# Reading a nanobody interface on a bacterial ester cyclase

The surface this nanobody covers on its target, a bacterial ester cyclase, is mostly helical and bordered by loops. It mixes small and hydrophobic side chains with a few charged ones. Every structure and binding verdict here comes from prediction, with nothing measured.

Target sequence: MERFTSEFLPTGDPALARKFISPDVVMHFGGGTQQGRDMYLGIVAANMKAFPDLKWTVEDMRAEGDTVAIRYTMTGTHEGPFAGVEATGRAIRAESMAFYRLAHGKIVEERAQLDMLSILQQMGAIPAP

Starting nanobody: QVQLVESGGGLVQAGGTLKLSCAASGSISDILILAWYRQAPGKQRELVASILFNGYTDYADSVKGRFTISKDNAENTLYLRMNSLKPEDTAVYYCKAYLLRGSYVYDYWGQGTQVTVSS

Numbering runs sequentially along each chain, without an antibody scheme. All changes are in the binder, and each mutant is built on and compared with the working design, meaning the best one so far.

## 1. Y56Q and D58S

In CDR2, Y56 rests on target T11, D13 and P14, while D58 touches target P14 and forms a salt bridge with R18. Next to the starting design, this mutant is predicted to bind worse, so it is dropped. It has no reliable pose to inspect. Losing a ring and a charge pair together could plausibly loosen this edge of the interface.

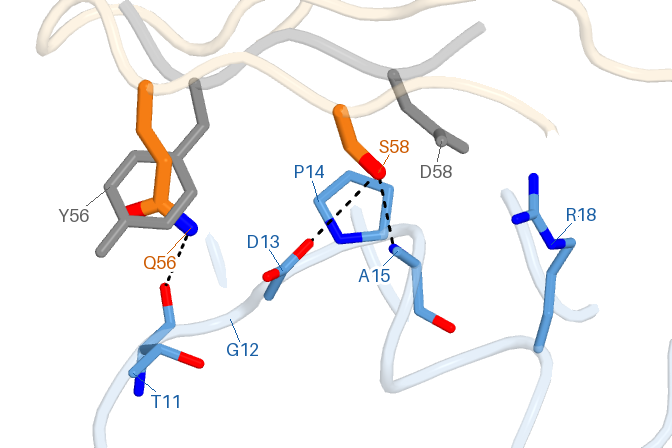
D58S and Y56Q near target D13, P14 and R18, with old side chains in gray, new ones in orange and target residues in blue. The close-ups each come from a single predicted structure, whose polar contacts are dashed; the text follows the consensus of the predictions, so the two can differ.

## 2. I33V and Y56G

I33 in CDR1 leans on target L41, and Y56 covers target T11, D13 and P14. Modeled together, the changes appear to impair binding. No convincing pose emerges. Both remove packing surface, and glycine also adds flexibility, but their effects can't be separated.

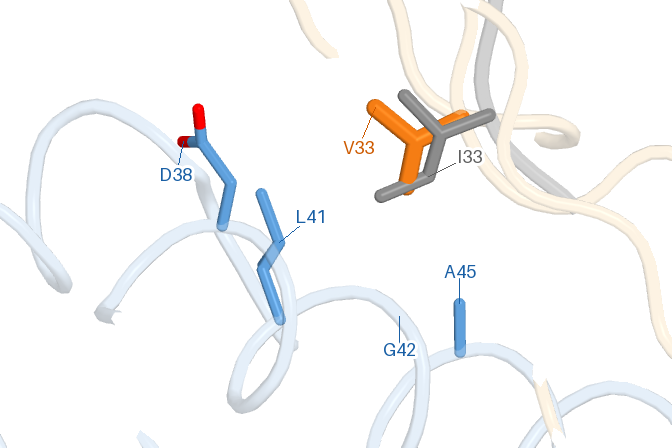
I33V beside target D38, L41, G42 and A45.

## 3. L32I, F53R and Y59R

Binder L32 lies against target A45 and A46, F53 against A45, M48 and K49, and Y59 only grazes R18. This set underperforms the working design in the prediction, and its placement is uncertain. Charge repulsion is one possibility, since both arginines replace residues next to positive target side chains.

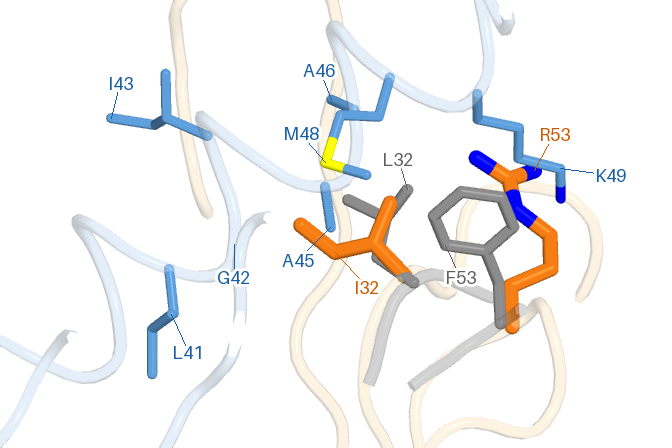
L32I and F53R laid onto the earlier design's pose, near target A45, A46, M48 and K49.

## 4. I33H

This changes only the isoleucine touching target L41. Compared with the working design, the mutant is expected to bind less well. The model can't place it with confidence, but a polar ring is probably a poor partner for that leucine.

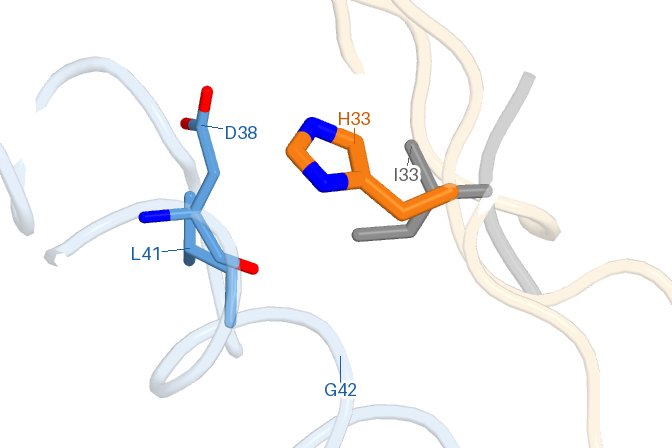
I33H with target D38, L41 and G42.

## 5. I33L

Here the isoleucine against target L41 becomes its isomer. The change appears to enhance modeled binding, and the mutant becomes the working design.

L33 keeps target L41 and also reaches D38. Binder L32 picks up target G42 and K49, binder S103 hydrogen-bonds to the backbone of target G84, and binder K64 is no longer close to the like charge of target R18. Moving the branch point outward probably lets the binder settle better against the helix while keeping the contact hydrophobic.

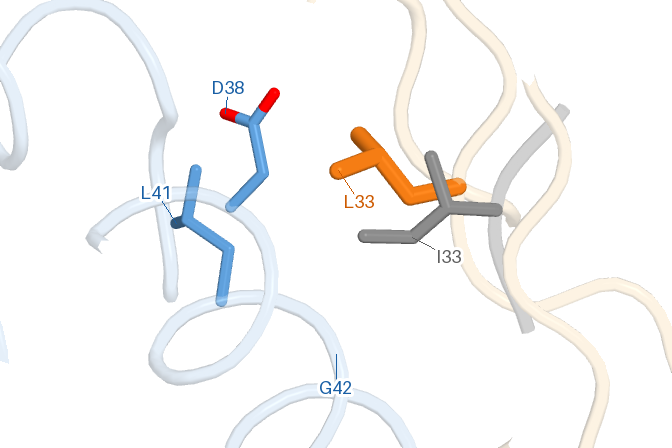
I33L with target D38, L41 and G42.

## 6. F53W, Y98N and D107F

F53 contacts target A45, M48 and K49. In CDR3, Y98 lies on target D38 and M39, and D107 just brushes M39. The trio falls far below the working design in predicted binding and gives no dependable pose. Tryptophan may crowd the helix, or asparagine may leave too little surface against the methionine.

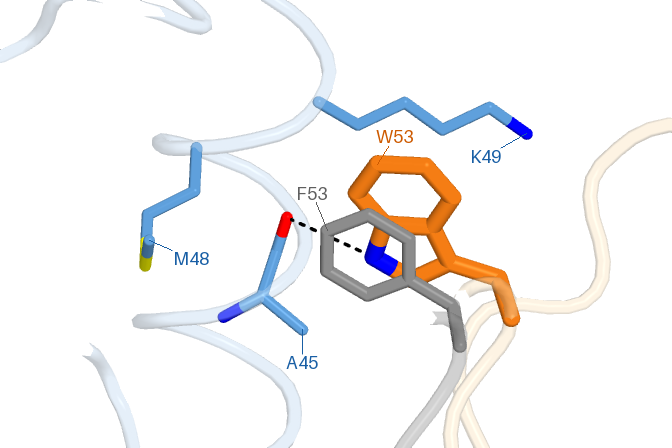
F53W near target A45, M48 and K49.

## 7. L32A, S50G and L100Q

L32 now spans target G42, A45, A46 and K49. Binder S50 is only lightly in touch with target P14, as is L100 with target A46 and P81. Against the working design, this mutant is predicted to bind far worse, with no clear docking position. I suspect L32A most, because alanine can't cover the same stretch of helix, though it isn't tested alone.

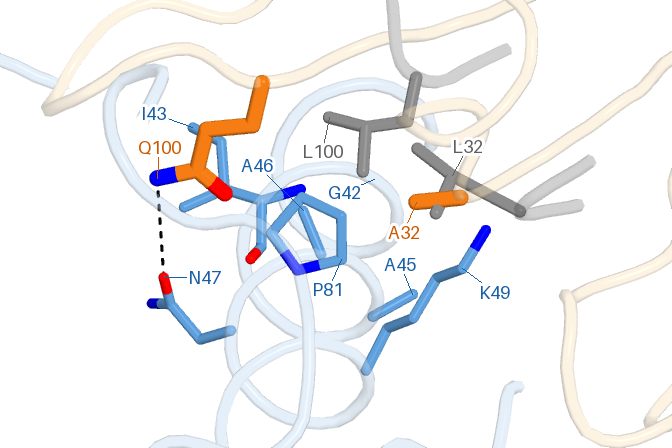
L32A and L100Q near target G42, A45, A46, K49 and P81.

## 8. D58P, Y98D and S103V

D58 sits against target P14 and A15 and pairs with R18, while Y98 covers target D38 and M39. S103 touches target A83 and hydrogen-bonds to the backbone at A83 and G84. The modeled combination appears to impair binding severely.

The pose is unresolved, and each change has a possible cost. Proline removes the charge, aspartate brings a negative charge toward target D38, and valine has no hydroxyl for hydrogen bonding.

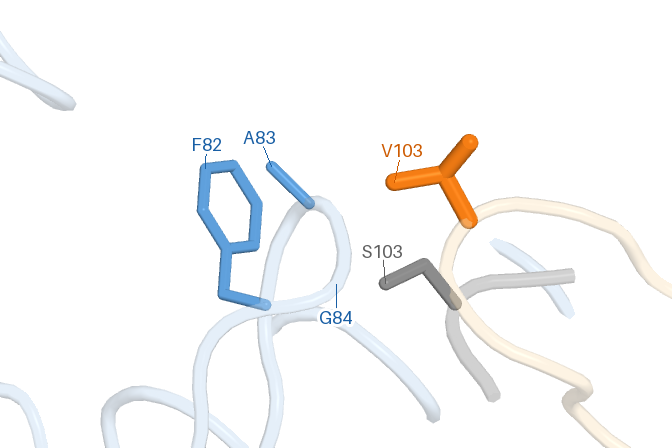
S103V laid onto the earlier design's pose, beside target F82, A83 and G84.

## 9. L52V and V105I

Binder L52 touches target P14, and V105 lies along target M39, G42 and I43. The pair outperforms the working design in the prediction, and both changes are carried forward.

V52 and I105 keep the same partners, while binder N54 gains a hydrogen bond to the backbone of target T11. Trimming one side chain and extending the other may refine the fit, but the contacts don't say which matters.

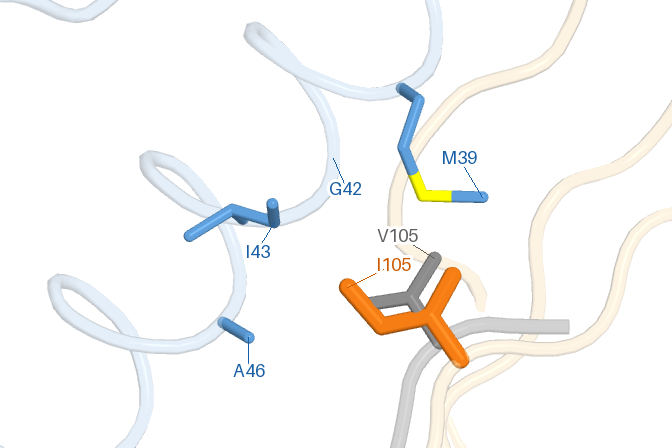
V105I with target M39, G42, I43 and A46.

## 10. Y98F

This removes the hydroxyl from the ring lying on target D38 and M39. The mutant is expected to bind about as well as the working design, which keeps Y98. F98 holds the same contacts, suggesting that the hydroxyl is dispensable. Binder K96 gains a salt bridge with target D38, without an evident net benefit.

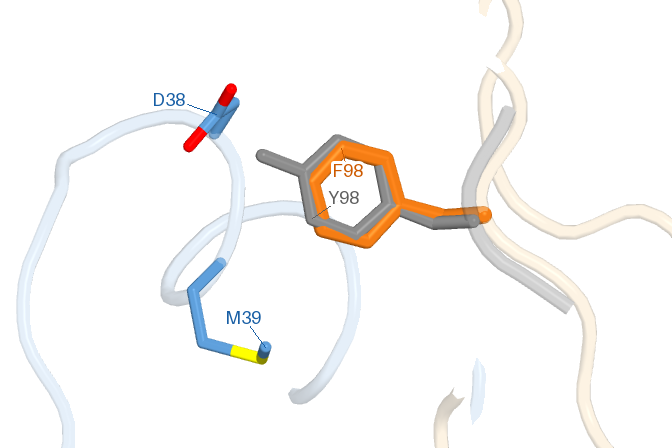
Y98F against target D38 and M39.

## 11. Y56A, D58N and Y59F

Y56 covers target T11, D13 and P14, D58 meets target P14, A15 and R18, and Y59 skims R18. Together the changes appear to weaken modeled binding sharply, leaving no trustworthy pose. As in mutant 1, reduced packing at binder position 56 coincides with loss of the charge at 58, so either could be responsible.

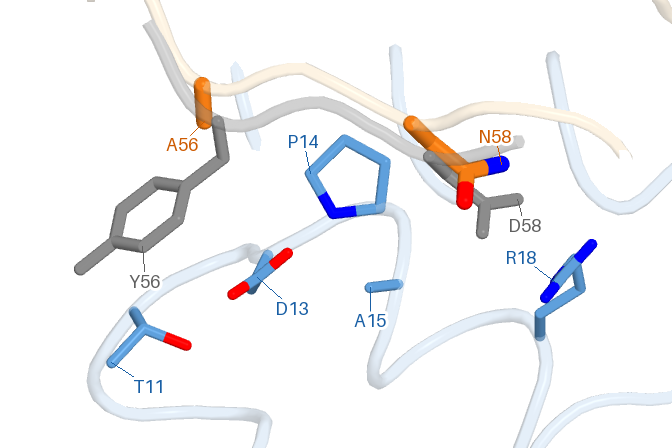
D58N and Y56A near target T11, D13, P14, A15 and R18.

## 12. Y56L, Y98F and L99F

Y56 rests on target T11, D13 and P14, Y98 rests on target D38 and M39, and L99 has no consistent target contact. This set comes out ahead in predicted binding and becomes the working design.

L56 keeps target D13 and P14 but releases T11, and binder N54 loses its hydrogen bond there. F98 keeps its partners, while F99 still makes no stable contact. The bridge from binder K96 to target D38 reappears, binder S103 gains target F82, and binder I105 trades target G42 for A46. Since Y98F alone is neutral, Y56L or an indirect effect of L99F is the likelier source of the gain.

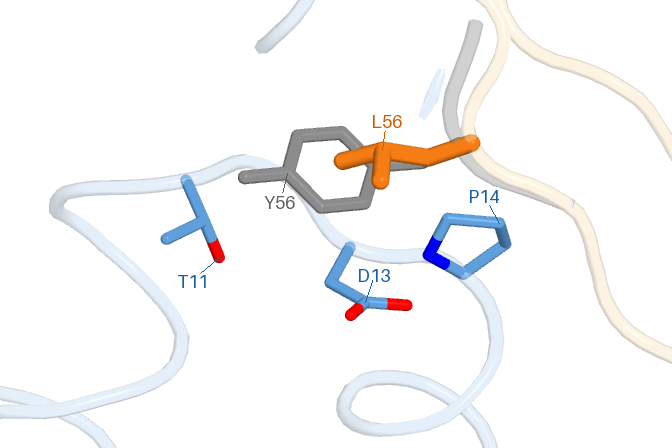
Y56L with target T11, D13 and P14.

## 13. D30W

D30 in CDR1 lies against target K49, its salt-bridge partner in the starting design. Next to the working design, the tryptophan mutant is predicted to bind worse.

W30 touches target K49 and reaches P81, but binder L32 loses target K49 and binder S103 loses target F82. The bulky ring seems to disturb other packing, and it also removes a negative charge beside the lysine.

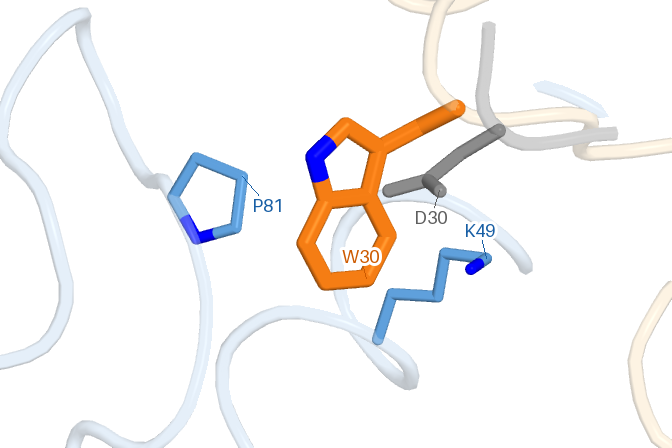
D30W with target K49 and P81.

## 14. D58L and F98S

D58 contacts target P14 and A15 and bridges to R18, while F98 sits on target D38 and M39. These changes appear to reduce binding in the model.

The nanobody adopts a different pose, with L58 against target R37, D38 and L41, and S98 hardly reaching target M39. The charge pair and the ring may together help set the original orientation.

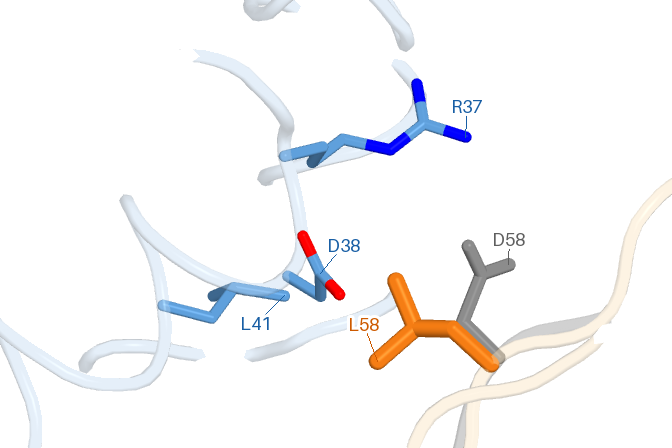
D58L near target R37, D38 and L41, with the old binder laid onto the new pose.

## 15. L32D and L33S

L32 covers target G42, A45, A46 and K49, and L33 touches target D38 and L41. The pair trails the working design in predicted binding.

The pose shifts. D32 makes only glancing contact with target G42, A46 and K49, and S33 hydrogen-bonds to the backbone of target D38. Binder A35, Y37 and L47 now press on that aspartate, but binder D30, V52 and F53 lose target K49, P14 and M48, respectively. The new contacts apparently don't repay the lost hydrophobic packing.

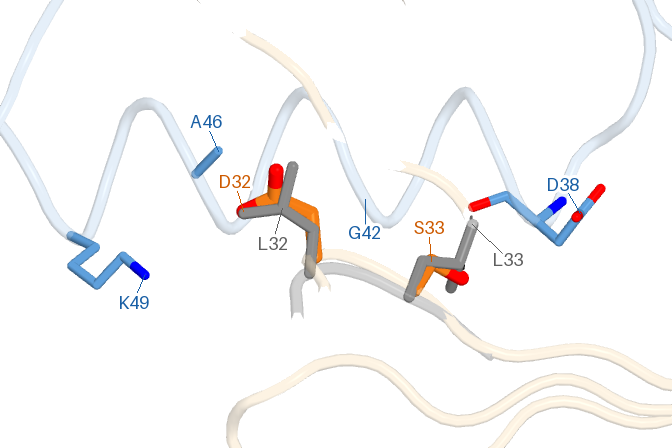
L32D and L33S near target D38, G42, A46 and K49, with the old binder laid onto the new pose.

## 16. L32Y, K96R and D107Y

L32 lies across target G42, A45, A46 and K49, K96 pairs with target D38, and D107 is at the fringe of target M39. Relative to the working design, this mutant is expected to bind much worse. No pose is credible enough to explain why. All three side chains grow, so crowding is a reasonable guess.

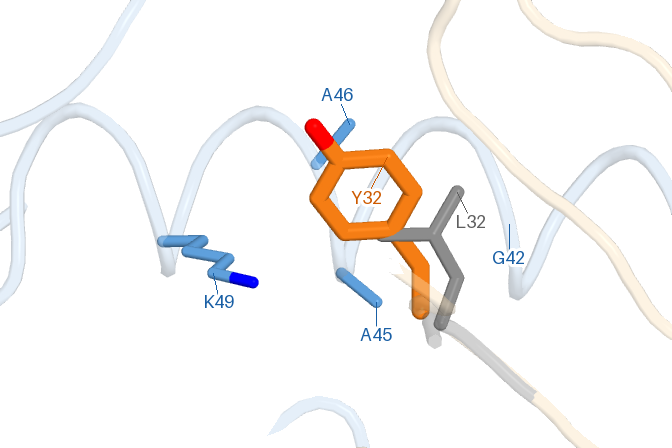
L32Y near target G42, A45, A46 and K49.

## 17. L56Y

This restores the original tyrosine in place of the leucine touching target D13 and P14. The reversal appears to impair modeled binding, so L56 stays.

Y56 keeps both partners and regains target T11, so the contacts alone don't explain the drop. This single change does show that the prediction prefers leucine in this background, perhaps because it fits the proline better.

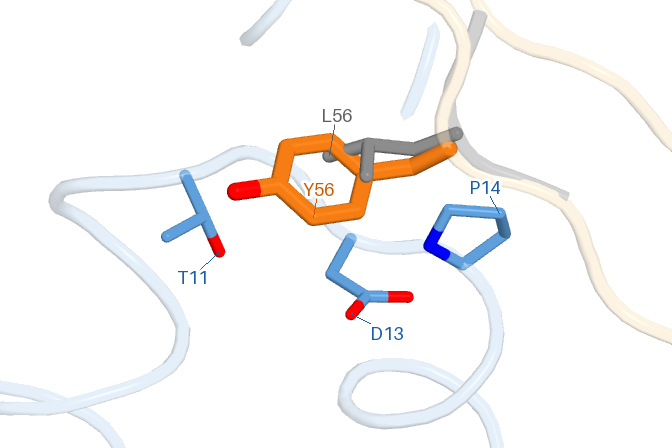
L56Y with target T11, D13 and P14.

## What this target wants

The best design overall is mutant 12, carrying I33L, L52V, Y56L, Y98F, L99F and V105I. It is predicted to bind far better than the start, with moderate confidence in the modeled interface.

Final nanobody: QVQLVESGGGLVQAGGTLKLSCAASGSISDILLLAWYRQAPGKQRELVASIVFNGLTDYADSVKGRFTISKDNAENTLYLRMNSLKPEDTAVYYCKAFFLRGSYIYDYWGQGTQVTVSS

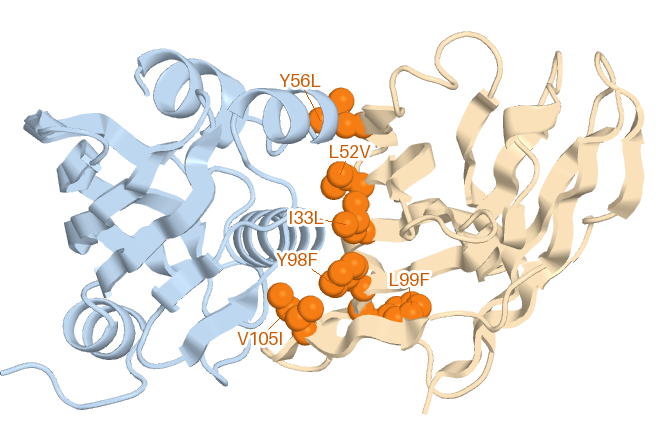
The final complex, with the target in pale blue, the binder in pale orange and side chains that differ from the start as orange spheres.

The predictions favor well-fitted hydrophobic side chains along the target helix from D38 to K49. Binder L32 and L33 cover its middle, F53 lies on target A45, M48 and K49, and L100 and I105 meet target A46. Binder position 98 takes either phenylalanine or tyrosine against target D38 and M39. Around target P14, the favored binder residues are V52 and L56. The leucines at 33 and 56 have the clearest support, since single changes test both.

The favored design also keeps polar partners around this packing: binder D58 for target R18, Y37 and K96 for target D38, D30 beside target K49, and S103 for the backbone of target G84. Their individual contributions are less certain.

The predictions argue against histidine at binder position 33 and tryptophan at 30. With the caveat that these changes come in combinations, they also disfavor removing the charge at 58, replacing L32, or putting polar side chains in place of the rings at 53 and 98. On this surface, a good fit appears to count for more than an added contact.